Scientist: How does the starting nanobody sit on its target, shikimate kinase from Salinispora arenicola?

Target sequence: MAPVCVLVGPPGSGKTTVGQALAELLGVEFRDTDLDVEATAGKPISEIFIDEGEAHFRALEREAVAAQLASATGVLALGGGAVLAEQTRAALVGHTVVYLSVELPDAVRRVGLGAGRPLLAVNPRATLKHLLDQRRPYYAAVATATVVTDGRTPEQLAVEVAALLAA

Starting nanobody: DVQLVESGGGLVQPGGSLRLSCVASGFSVSSYTMGWVRQAPGKGLEWVSEINVDGVTLYADSVKGRFAISRDNAKNTLYLQMNRLKPEDTAVYYCARGEANGFTYGYAGQGTQVTVSS

Colleague: Its placement is too uncertain to assign contacts. Every structure and outcome here comes from computation, with no affinity measured. Each variant is compared with the parent sequence, meaning the best design so far. Numbering runs sequentially along each chain, without an antibody scheme.

Scientist: What does Y32H do in CDR1, the binder's first binding loop?

Colleague: It scores about level with the parent sequence and is not kept. Histidine offers a smaller, more polar ring than tyrosine, but neither version has a dependable pose.

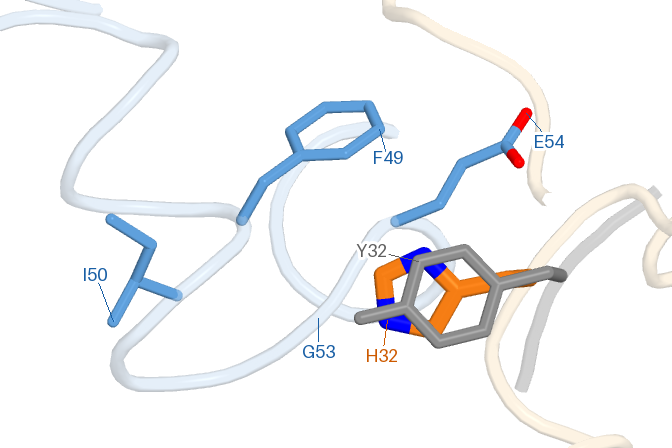
Y32H, with the old side chain gray, the new one orange, and target Phe49, Ile50, Gly53 and Glu54 blue. Each close-up shows one of several predicted models, with close polar atoms joined by dashes; the text counts only contacts that most of the models share.

Scientist: And E99I, in CDR3?

Colleague: The predicted effect is neutral, so Glu99 stays. Trading a negative charge for a branched hydrocarbon leaves the binder's placement unresolved.

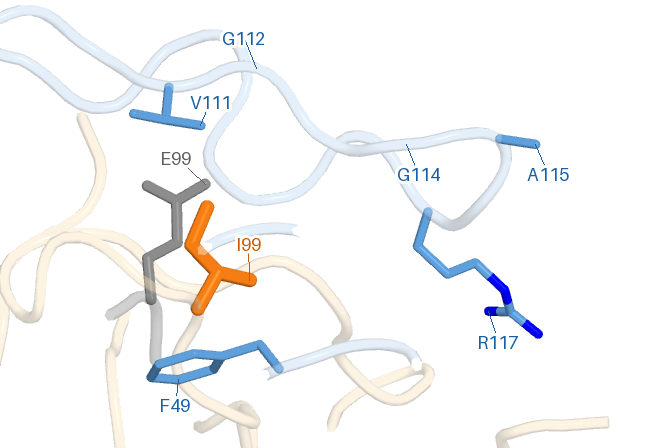
E99I with target Phe49, Val111 and Arg117.

Scientist: What about Y59M, just past CDR2?

Colleague: It is predicted to bind about as well, and is set aside. A flexible thioether replaces the aromatic ring, with the docking still uncertain.

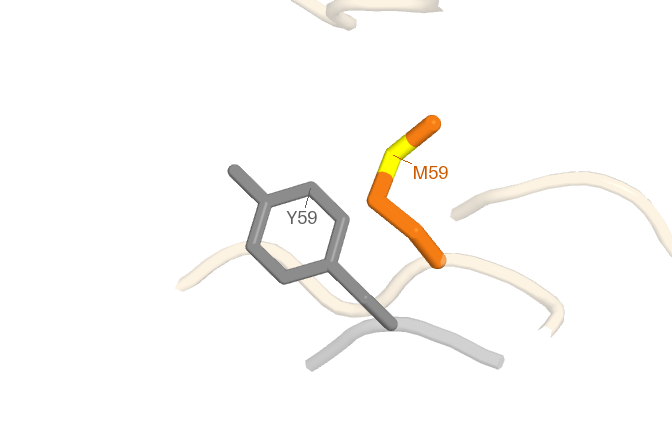
Y59M, with no target residue near enough to draw.

Scientist: Suppose CDR3 takes E99Y.

Colleague: No real change is expected, and the parent sequence stands. Like isoleucine, tyrosine removes the charge, which suggests that this charge alone is not the obstacle.

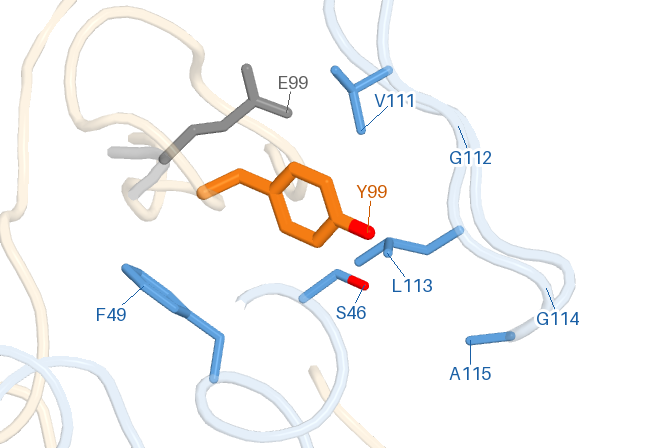
E99Y with target Ser46, Phe49 and Leu113.

Scientist: How does L58E+A100L fare?

Colleague: The pair scores much like the parent sequence and is dropped. It adds an acid at the edge of CDR2 and hydrophobic bulk in CDR3 without settling the pose.

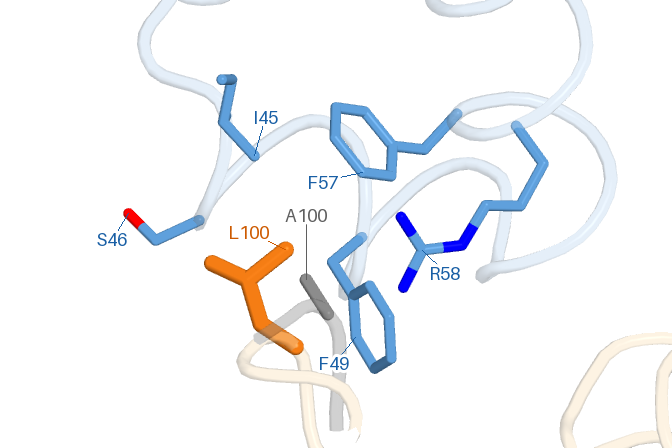
A100L with target Ile45, Ser46 and Phe49.

Scientist: What happens with T33Y, at the end of CDR1?

Colleague: It is expected to hurt, so the binder keeps Thr33. A large ring may not fit where a short hydroxyl side chain does, though there are no trustworthy contacts to confirm that.

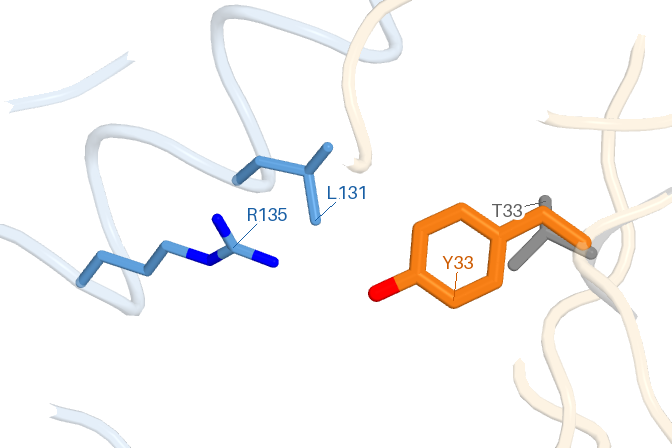
T33Y with target Leu131 and Arg135, the old binder laid onto the new pose.

Scientist: And Y107F, where CDR3 ends?

Colleague: Predicted binding is essentially unchanged, and Tyr107 remains. Removing only the hydroxyl does not clarify where the binder sits.

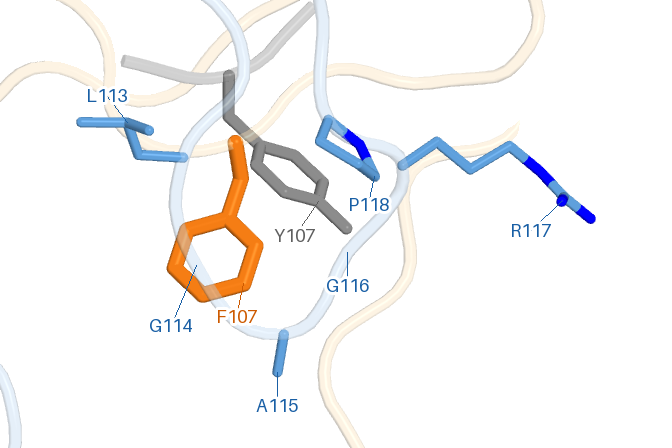
Y107F with target Leu113, Arg117 and Pro118.

Scientist: What does F103G do in the middle of CDR3?

Colleague: It scores about the same and is not adopted. A whole aromatic side chain goes, but with both poses uncertain, that says little about its role.

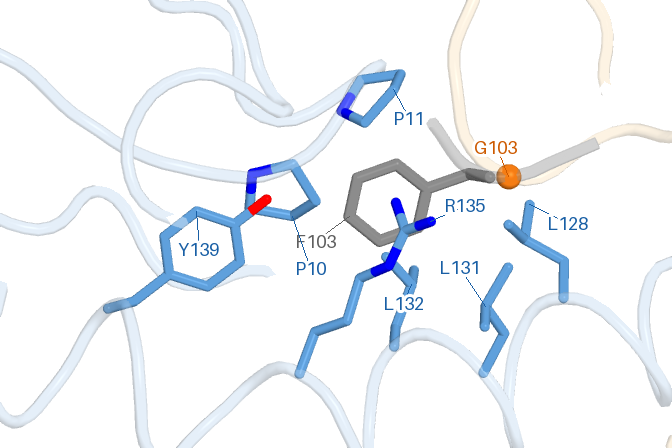
F103G with target Pro11, Leu128, Leu131 and Arg135.

Scientist: How about V53N, in CDR2?

Colleague: The predicted effect is negative, so Val53 stays. A polar amide replaces a compact hydrophobic group. The position may prefer nonpolar packing, but the poses are too doubtful to show it.

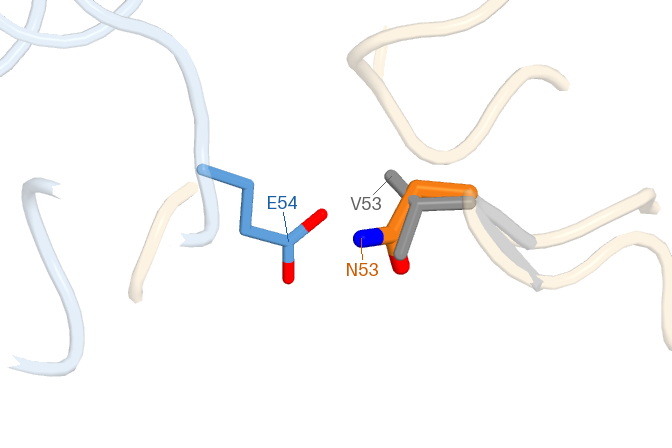
V53N with target Glu54, the old binder overlaid on the new pose.

Scientist: Back in CDR1, what about Y32D?

Colleague: It scores below the parent sequence and is discarded. Since histidine is tolerated, losing the ring or gaining a negative charge may be the cost. No reliable pose separates those explanations.

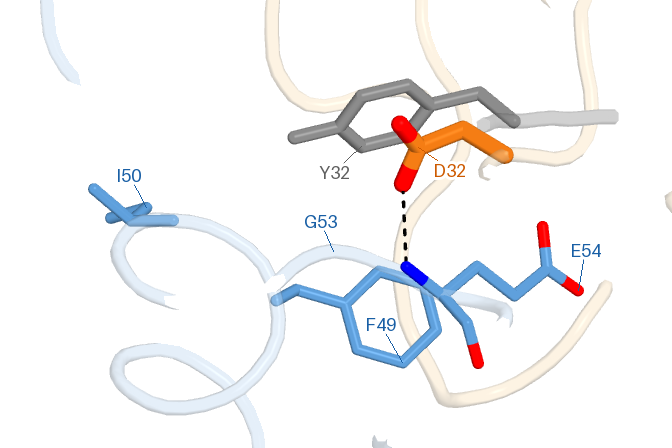
Y32D with target Phe49, Gly53 and Glu54.

Scientist: What does G102D do in CDR3?

Colleague: It is predicted to boost binding, and this variant becomes the parent sequence. The binder now has a well-defined pose, in which Asp102 rests against target Pro11 and forms salt bridges with target Arg58 and Arg135. Glycine has no side chain to offer those positive charges. A carboxylate between two helix-borne arginines plausibly anchors the loop.

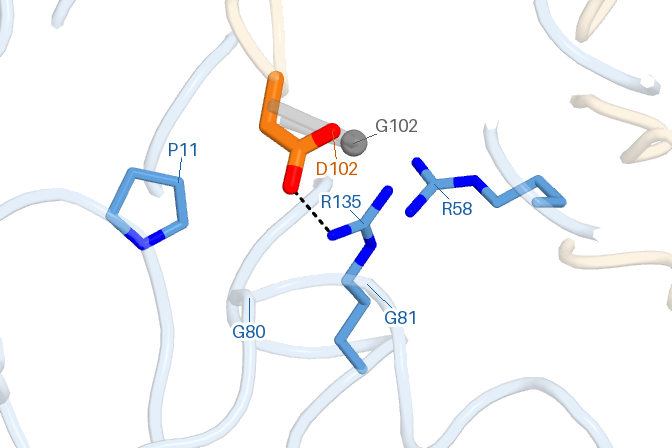
G102D with target Pro11, Arg58 and Arg135.

Scientist: On that background, how does Y59M+F103S do?

Colleague: It comes out about even in the predictions, so neither edit is carried forward. Binder residue 59 hydrogen-bonds to target Gln134 through its backbone, which methionine does just as tyrosine does. Binder Phe103 lies against target Pro10, Pro11, Leu128, Leu131, Leu132 and Arg135, while serine reaches only Leu128. The contacts don't explain why losing so much packing costs so little.

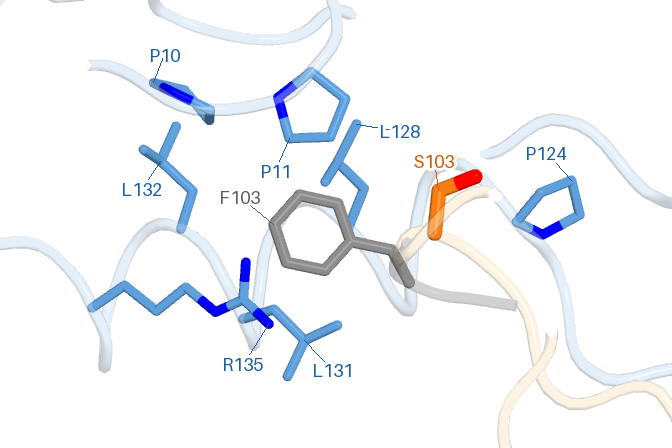
F103S with target Pro11, Leu128, Leu131 and Arg135.

Scientist: And S31N, in CDR1?

Colleague: This variant scores above the parent sequence and replaces it. Both serine and asparagine make backbone-to-backbone hydrogen bonds with target Glu54 and Ala55, and Asn31 also leans against Ala55. The longer side chain may add a little contact while preserving the backbone pairing.

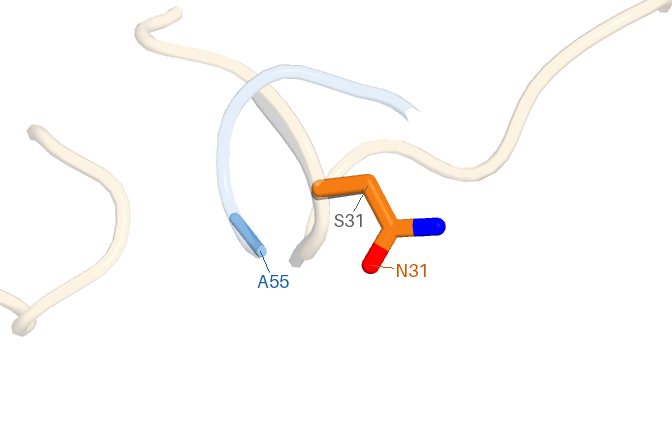
S31N with target Ala55.

Scientist: What about F103L?

Colleague: It is predicted to bind better, and Leu103 joins the parent sequence. Leucine keeps the contacts with target Pro11, Leu128, Leu131 and Arg135, giving up the one with Pro10. Its branched side chain may fit this leucine-rich patch more comfortably than a rigid ring. The serine-containing variant matches phenylalanine, which also suggests that fit matters more here than sheer contact area.

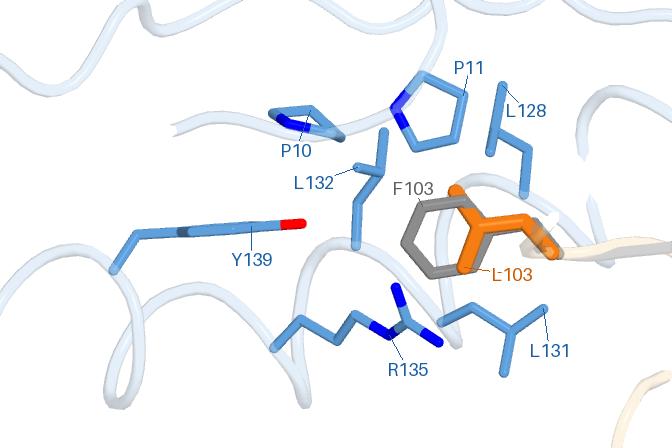
F103L with target Pro10, Pro11, Leu128 and Leu131.

Scientist: How does V56L+G98S fare, with an edit each in CDR2 and CDR3?

Colleague: It is expected to help greatly, and both edits are carried forward. Binder Val56 only grazes target Leu84 and Tyr138, whereas the longer leucine nestles against both. Binder Gly98 has marginal contact with target Phe49, while Ser98 gains a hydrogen bond to target Glu54. Fuller hydrophobic packing and a new partner for that acid could both contribute, but the edits arrive together, so neither can take the credit alone.

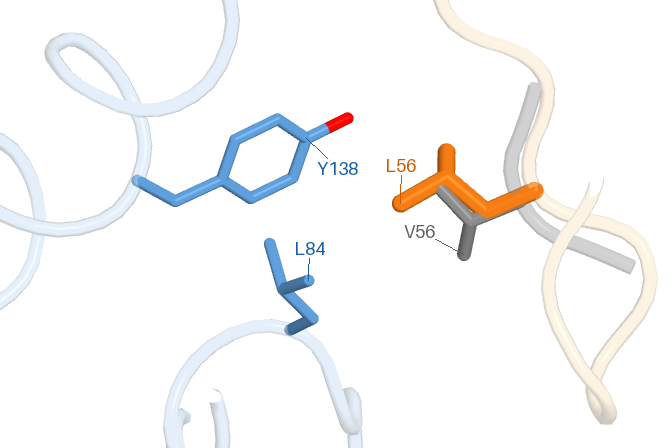
V56L with target Leu84 and Tyr138.

Scientist: What does V53Y do?

Colleague: It is predicted to diminish binding sharply, so the parent sequence stands. Tyrosine meets the same target residues as valine: Glu54, Ala55 and Arg58. Elsewhere, binder Leu56 loses its contact with target Leu84, and binder Asp61 loses its hydrogen bond to target Gln134. The larger ring may shift the binder enough to loosen distant interactions.

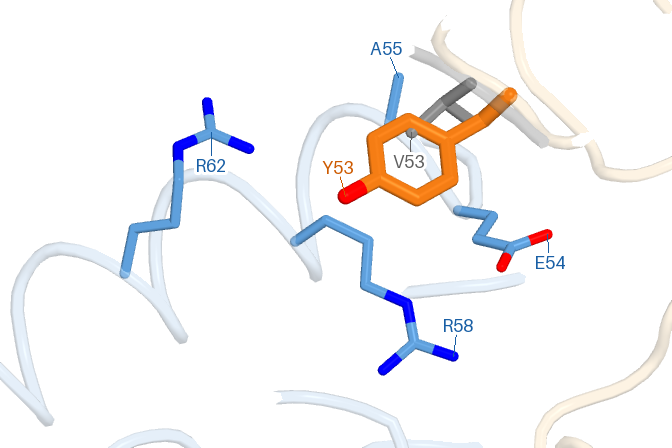
V53Y with target Glu54, Ala55, Arg58 and Arg62.

Scientist: And N52W, next door in CDR2?

Colleague: It scores far below the parent sequence and is rejected. Binder Asn52 just brushes target Leu84, while tryptophan presses against Arg58, Leu84 and Ala85. The added contacts don't account for the drop by themselves. One possibility is that the bulky indole crowds the charged Arg58.

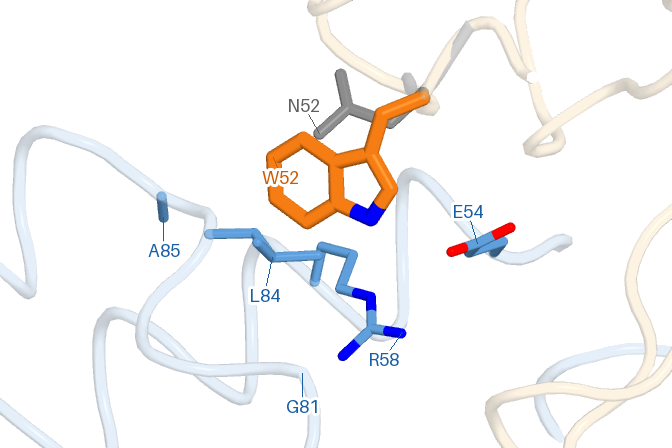
N52W with target Arg58, Leu84 and Ala85.

Scientist: What about L56F+L103F?

Colleague: The predicted effect is strongly negative, and both leucines stay. Binder Phe56 keeps target Tyr138 but loses Leu84. Binder Phe103 adds contacts with target Pro10 and Leu132, yet lacks the backbone hydrogen bond to target Arg109 that Leu103 makes in the parent sequence.

The changes spread. Binder Ala100 comes away from target Ile45, Ser46 and Phe49. Meanwhile binder Asn31 gains contact with target Ala55, binder Asn101 meets target Phe49, and binder Glu50 forms a salt bridge with target Arg135. The rings seem to rearrange the interface unfavorably, though their shares of the loss cannot be separated.

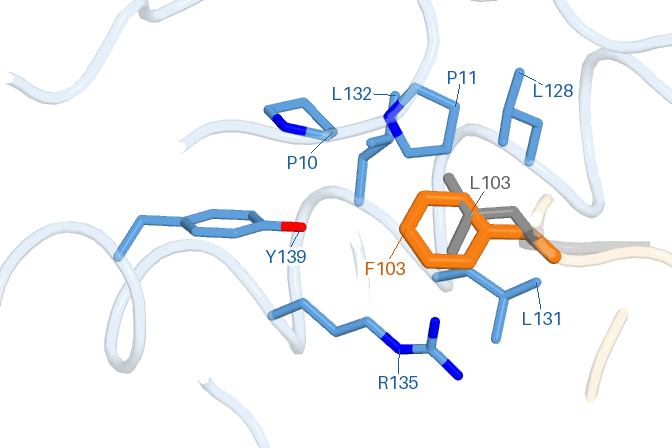
L103F with target Pro10, Pro11, Leu131 and Leu132.

Scientist: Which design is best overall?

Colleague: The one carrying S31N+V56L+G98S+G102D+F103L. It is predicted to bind far better than the start, and its interface is modelled with confidence.

Final sequence: DVQLVESGGGLVQPGGSLRLSCVASGFSVSNYTMGWVRQAPGKGLEWVSEINVDGLTLYADSVKGRFAISRDNAKNTLYLQMNRLKPEDTAVYYCARSEANDLTYGYAGQGTQVTVSS

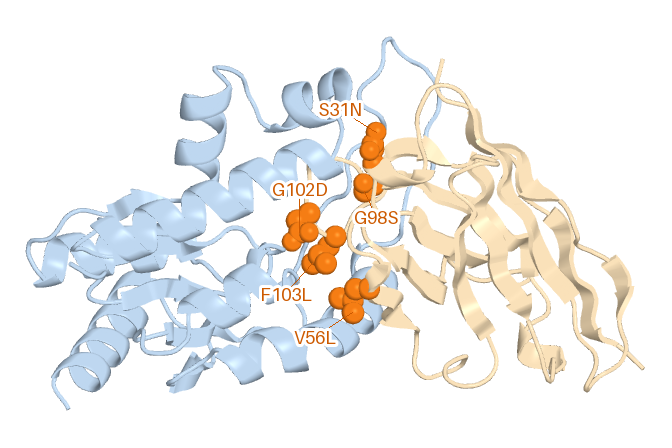
The whole final complex, with the target pale blue, the binder pale orange and side chains that differ from the start as orange spheres.

Scientist: So what does this target want from a binder?

Colleague: The predictions favor an acid at binder position 102, which in the final design touches target Pro11 and keeps its salt bridge with Arg135. They favor leucine at 103, against target Pro11, Leu128 and Leu131, and leucine at 56, spanning target Leu84 and Tyr138, together with serine at 98.

Target Glu54 is a hub for hydrogen bonds, from binder Thr33, Ser98 and the backbone of Asn31, so small polar residues suit those positions. Around it, the ring of binder Tyr32 lies against target Phe49, compact Val53 fits against target Ala55 and Arg58, and Ala100 meets target Ile45, Ser46 and Phe49.

The binder's framework also takes part. Its hydrophobic Leu45 contacts target Leu120 and Val122, and Trp47 lies along the target helix bearing Thr127, His130, Leu131 and Gln134. Binder Asp61, Lys64 and the backbone of Tyr59 all hydrogen-bond to that Gln134.

The predictions disfavor large aromatics at binder positions 33, 52 and 53, phenylalanines at 56 and 103 together, aspartate at 32 and asparagine at 53. On this surface, they reward matched charges and snug aliphatic packing over added bulk.